# Side-chain replacements in a minibinder for a Streptomyces NUDIX hydrolase

Our target was a NUDIX hydrolase from Streptomyces, a member of a family known for cleaving nucleoside diphosphate derivatives. The site spanned strands, loops and helices, and included a cluster of glutamates, several arginines and some nonpolar surface. All the structures and outcomes here were computed, and none was tested in the laboratory.

The target sequence: MTSENYAAYIASLPRVLVGAAALFRDAEGRVLLVEPNYREGWALPGGTVESDDGESPRQGARRETLEEIGLDRPIGRLLAVDWVPGTDRPPLVAYLYDGGVLDEDDFKAIRLQEEELLSWRLVAREDLSDHLLGSLGRRVLAALDALADGSGPVELESGRPVG

The starting binder, a helical protein of 85 residues: SKGLTPAQQEAALAELLDGLIAFSRRNQQAGREAKLLGGAERERAEREVEDDDDEIDVMQRHIRKKASPLGAESISARVRAMHYQ

In silico complex, binder last:
């Protein structure tokens, strides 16, 4: 077996897309959302994990937080893992971590990545479904439930609890 | 991830973006078609559309973040334009 044959075998293996994000709140439990400039709607600070560079999902959540909102913070416990199947694309595995509670000094220190983000907003739980759609919205609500119960991480499929 | 030049990396991102745009358009059509179905068939189709929309959103963000260090502004503008198509 040549090294080319081994490389071809590895390249042929199924692939998944991995995302990582952090759930930041204020003292009242409102969730920090960011507004991308490339689509309507809101998102959590986060992005794809650079696994080819040896980055873990936790490391990715921290890096994306620094890049997108300018805060370099330790990432807390895992709140949810969401398996989102694709029809013509590899599945998405979404990791959602506890970002902790931010205080006024933290909010004053926010520096948005202006090339990609328009604004940020604190959103109360009852308003999240108006800002976040589909699997992402359900994932965030499930993560908030896990925080409230002291439970988790929650296993999700398309944002719906399984197991 | 072997030694692609910046121009080669930009060309690869452009090709990925072409595929994503086509995927997004197909998913929008699937969403319209799902509304013509009923019962469990409709529920399954709508769930697949939602899941694919989530992946499309993640990939838009990914392409943007790869394009920015390359100075690939035409790619960045094309990603932004996907929202309005």

Each variant was made from the best design so far, which we'll call the template, and compared with it.

## D54E

We began in the binder's second helix, where D54 formed a salt bridge with target R139. With glutamate there, predicted binding was stronger, and this variant became the template. E54 kept the bridge and also touched target L92, so the extra methylene probably added nonpolar contact while preserving the charge pairing.

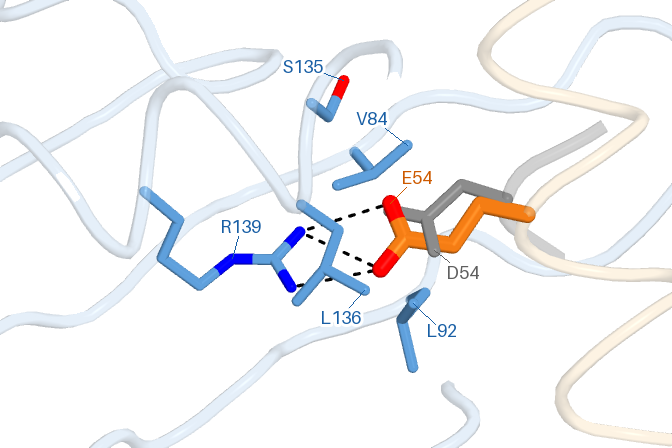
D54E, with the old side chain in gray, the new one in orange, and target residues including L92 and R139 in blue. Each close-up shows one of several predicted models, with close polar atoms joined by dashes; some don't hold up in repeat predictions, and the text doesn't count them.

## H83R

Over in the third helix, binder H83 lay against target Y38, R39 and E40 and hydrogen-bonded to the E40 backbone. The arginine variant came out behind in the prediction. R83 bonded to the backbone of target P36 and touched N37 through R39, but left E40. Farther away, binder M59 lost target L17, and binder H62 lost its hydrogen bond to target T48. In this template, those losses may have outweighed the gains.

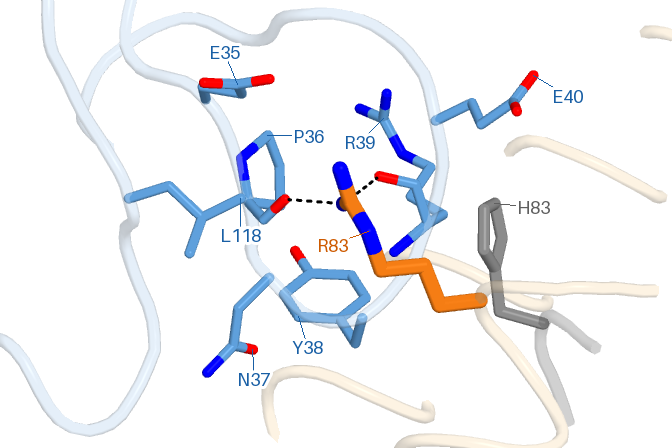
H83R beside target residues E35 through E40.

## H83K

What about lysine in place of that same histidine, with its bond to the target's E40 backbone? This variant scored below the template, so H83 stayed. K83 touched target N37 through R39 and made a backbone-to-backbone hydrogen bond with Y38. Again the E40 contacts and the binder's H62 bond to T48 disappeared, suggesting a similar poor trade.

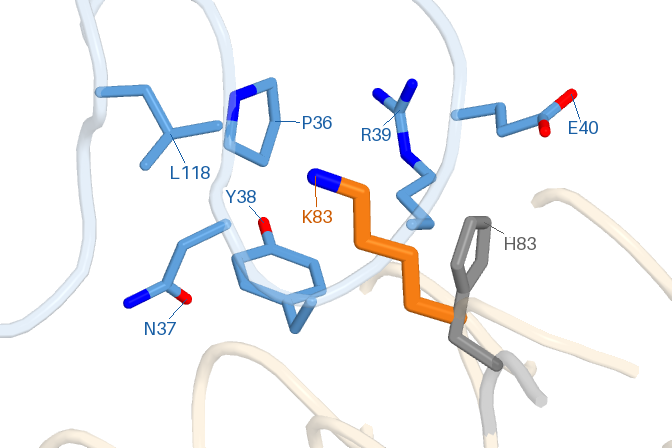
H83K beside target residues P36 through E40.

## E55Q

Back in the second helix, binder E55 rested against target R89 and formed a salt bridge with it. Replacing it with neutral glutamine left predicted binding about the same, and the template was unchanged. Q55 still touched R89 and hydrogen-bonded to the backbone of target P90, perhaps making up for the lost bridge.

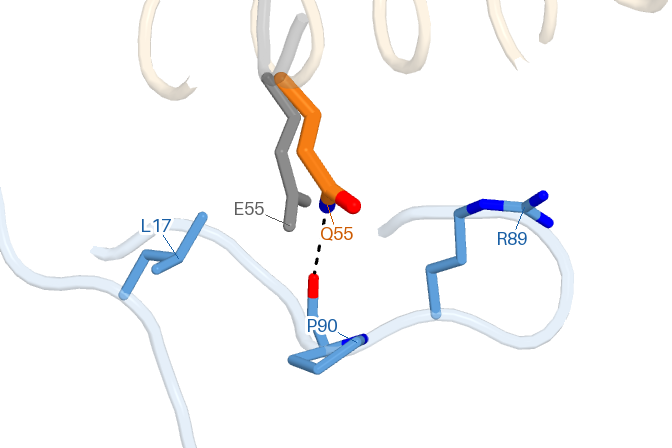
E55Q with target L17, R89 and P90.

## E50D

The binder's E50, in the same helix, touched target G134 and paired with R138. Aspartate kept the charge on a side chain one carbon shorter. By the model, this variant was far less likely to bind. It could not be placed reliably on the target, so we had no new contacts to inspect. Possibly the shorter acid could not reach R138 properly.

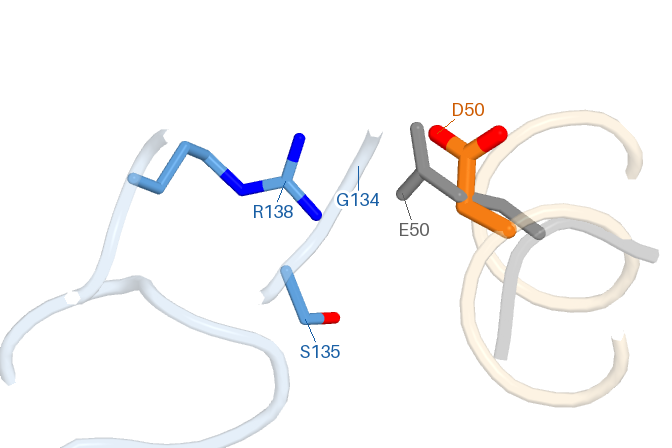
Binder replacement E50D with target G134, S135 and R138.

## D51Y

Next door, binder D51 touched target V84 and hydrogen-bonded to S135 and S158. With tyrosine in its place, the design scored far below the template, and the model found no dependable arrangement for the complex. A bulky ring plausibly did not fit where a small carboxylate had met the serine hydroxyls.

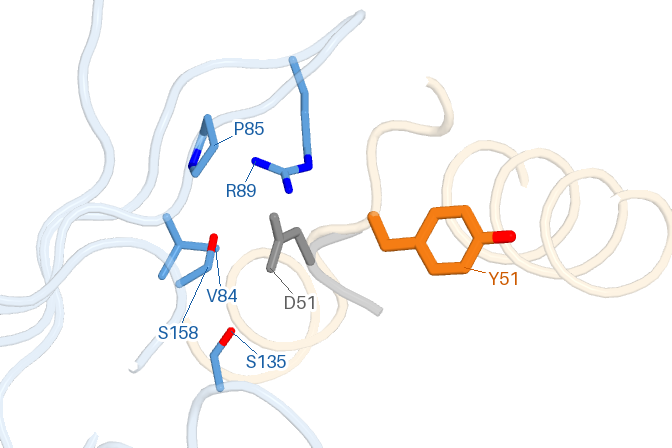
D51Y laid onto the template's pose, near target V84, S135 and S158.

## V58Y+K66H

This variant changed two residues of the second helix: V58, which touched target L17, and K66, which formed a salt bridge with the target's E50. The modelled interaction got much weaker.

Y58 reached target L17, G19, G47 and L92, and H66 hydrogen-bonded to target E50. Meanwhile, binder D51, M59 and H62 each lost an interaction. The large ring may have pushed the helix out of position, although we cannot separate its effect from that of K66H.

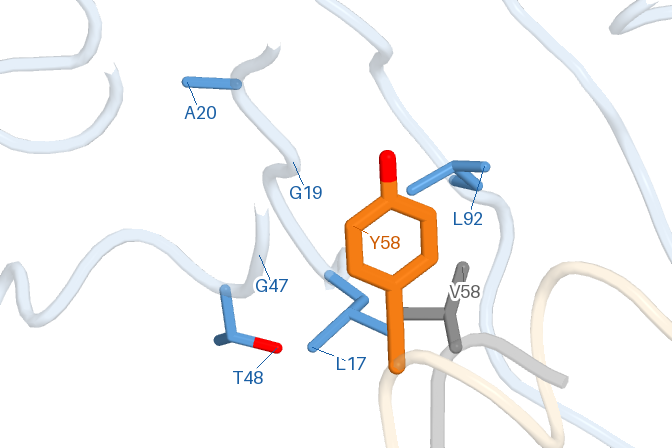
V58Y among target L17, G19, G47 and L92.

## H62Y

Binder H62, also in the second helix, leaned on target T48 and hydrogen-bonded to it. Putting tyrosine there made predicted binding weaker. Y62 still touched T48 but lacked the hydrogen bond, and the binder also lost its bridge to target R138 and its bond to S158. Histidine's smaller polar ring probably suited the spacing better.

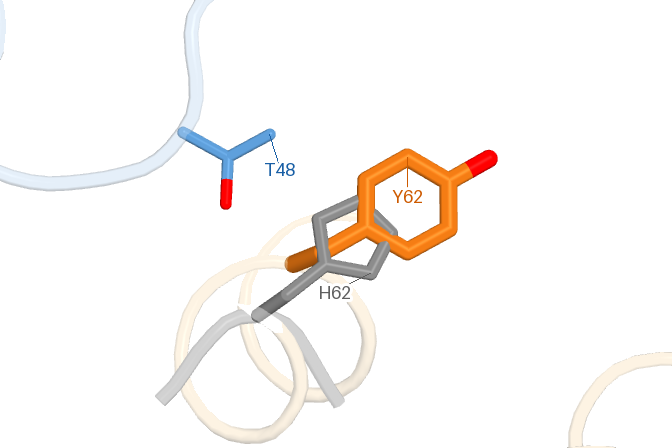
H62Y next to target T48.

## D57F

Midway along that helix, binder D57 lay against target R39 in a salt bridge. Phenylalanine replaced the charge with an aromatic ring. The variant came out ahead in the prediction and became the template, now carrying D54E+D57F.

F57 nestled against target P36, Y38, R39 and A43, while R39 found other polar partners in binder D53 and Q60. The likely benefit was that the ring covered more surface without leaving the arginine unpaired.

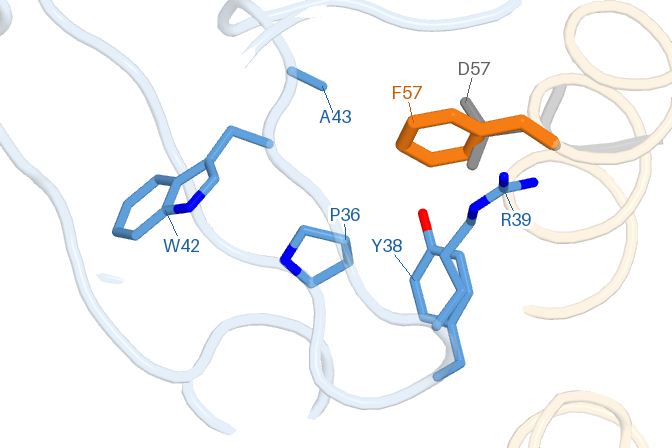
D57F with target P36, Y38, R39, W42 and A43.

## E55Y+H83R

In this template, second-helix E55 touched target R89, and third-helix H83 touched only target R39. They were replaced together, by tyrosine and arginine respectively. The modelled interaction got much stronger, and both replacements were carried forward.

Y55 lay across target L17, R89 and P90. R83 formed a salt bridge with target E35, ran along N37 through E40, and hydrogen-bonded to the backbone at P36, Y38 and R39.

Remember that H83R alone had scored below an earlier template. Perhaps F57, touching the same target loop, now helped arginine settle in, or perhaps Y55 supplied most of the gain. Neither replacement was tried alone in this template, so the credit belonged to the pair.

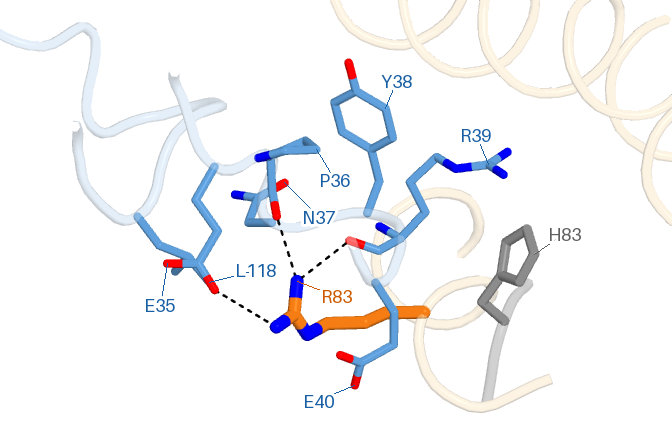
H83R with target residues E35 through E40 and L118.

## S68I+S76K

Binder S68, in the second helix, and S76, in the third, had no lasting contact with the target. With isoleucine and lysine in their places, the variant scored about level with the template and was not kept. I68 touched target E115 and E116, and K76 paired with E115. These added contacts brought no evident benefit, possibly because stripping water from the glutamates offset them.

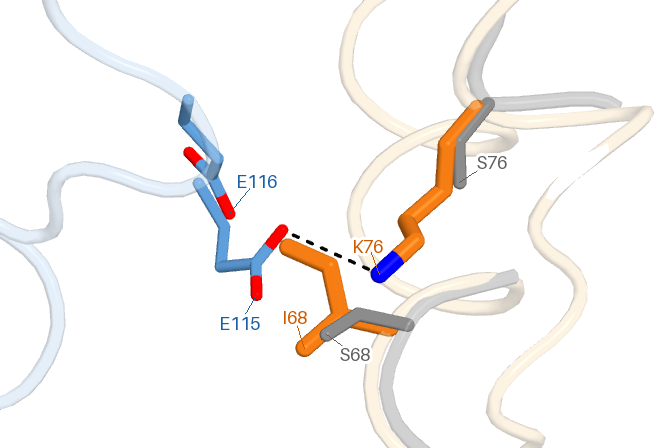
S68I+S76K near target E115 and E116.

## E43R+K65H

Here both replacements fell in the second helix. Binder E43 had no consistent target partner, whereas K65 formed salt bridges with target E64, E68 and E116. The variant came out far behind in the prediction, with no trustworthy placement on the target. A shorter, mostly neutral histidine would probably serve that acidic cluster poorly, but the charge reversal at position 43 could also have contributed.

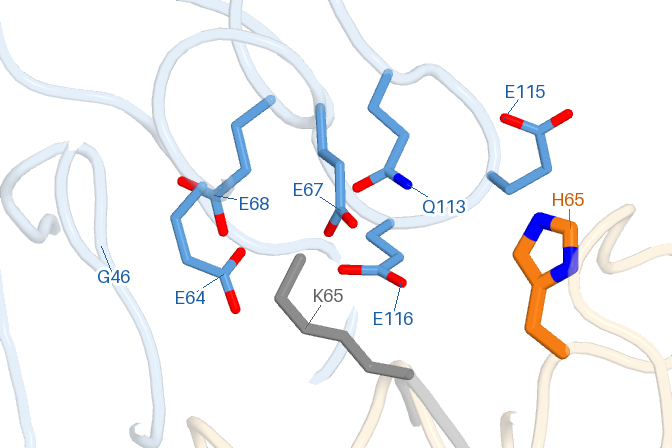
K65H laid onto the template's pose, near target E64, E68 and E116.

## V58T+R61F

In the middle of the interface, binder V58 touched target L17 and L92. Binder R61 contacted target Y38, bonded to the backbone of L44 and G46, and paired with E68. With threonine and phenylalanine substituted, predicted binding was much weaker.

T58 retained only L17. F61 sat against target Y38, E68 and E116, unable to reproduce arginine's hydrogen bonds or salt bridge. Either mismatch could have mattered: a hydroxyl facing leucines, or a nonpolar ring facing acids.

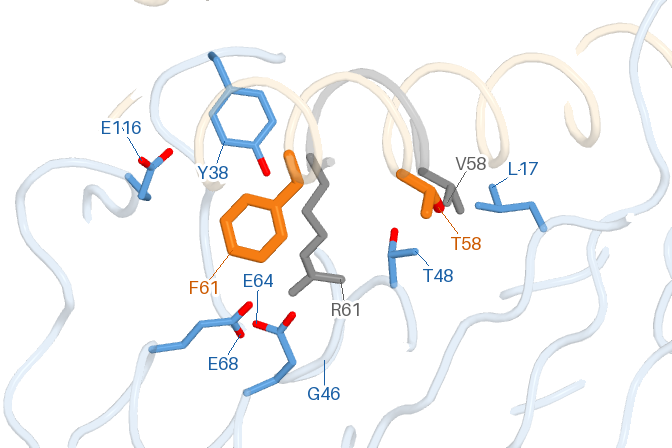
V58T+R61F with target L17, Y38, G46, E68 and E116.

## S68I

The binder's S68, still without a regular target partner, was now changed to isoleucine on its own. By the model, binding was about as likely as before, and the template stayed. I68 touched target E115, a charged neighbor that presumably offered little to a nonpolar side chain.

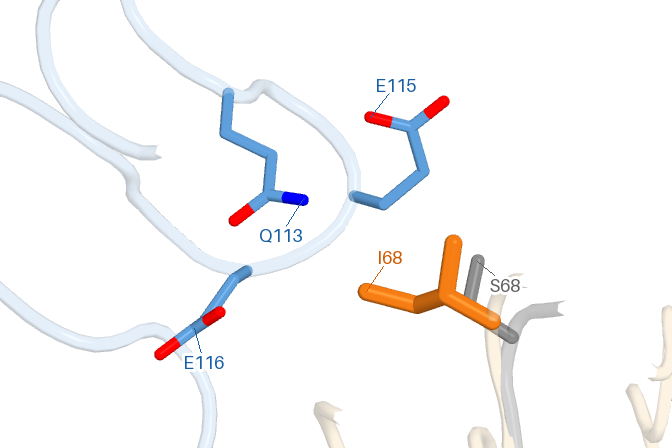
S68I near target Q113, E115 and E116.

## K66R

Binder K66, late in the second helix, only grazed the target's E50 in this template. Arginine left the modelled interaction essentially unchanged and was not adopted. R66 made no persistent target contact, consistent with one loosely engaged positive side chain standing in for another.

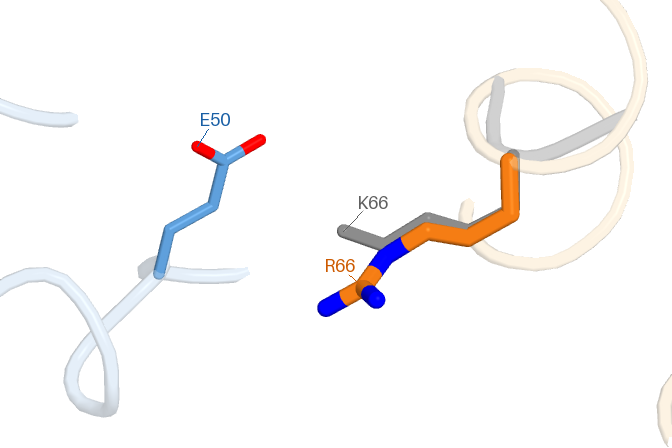
K66R near the target's E50.

## The design with D54E+E55Y+D57F+H83R

This combination was the best overall, and it came out far ahead of the start in the prediction.

Its sequence: SKGLTPAQQEAALAELLDGLIAFSRRNQQAGREAKLLGGAERERAEREVEDDDEYIFVMQRHIRKKASPLGAESISARVRAMRYQ

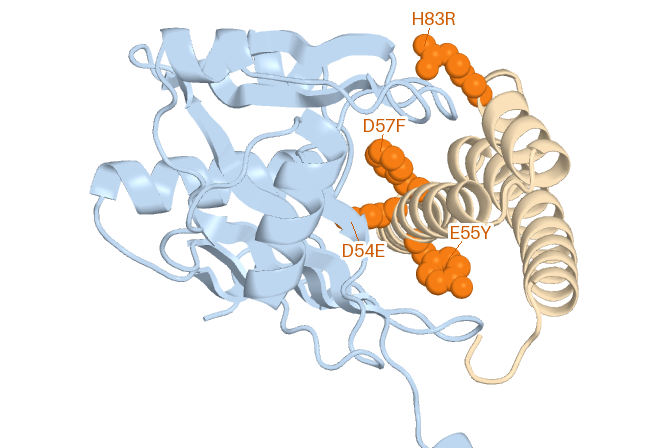
The whole final complex, with the target in pale blue, the binder in pale orange, and the side chains that differ from the start as orange spheres.

So what did this target want? The predictions favored an interface carried mainly by the binder's second helix. At one end, binder E50 and E54 met target R138 and R139, with glutamate preferred to aspartate at both positions, while the small D51 bonded to target S158. At the other end, binder R61 and K65 offered long, positive side chains to the acidic cluster, and H62 hydrogen-bonded to target T48.

In between, the favored design had a compact, nonpolar V58 against target L17 and L92, an aromatic F57 against the target's P36 to R39 stretch, and an aromatic Y55 beside target R89 and P90. From the third helix, R83 engaged target E35 and the adjoining loop, though Y55 and R83 were supported only as a pair.

The predictions argued against shortening binder E50, placing tyrosine at binder positions 51 or 62, or relying on positive charge alone at 83. They also cautioned against a bulky or polar residue at 58 and against removing the charges at 61 and 65, though that evidence came from paired replacements. Extra contacts from positions 68 and 76 brought no predicted advantage.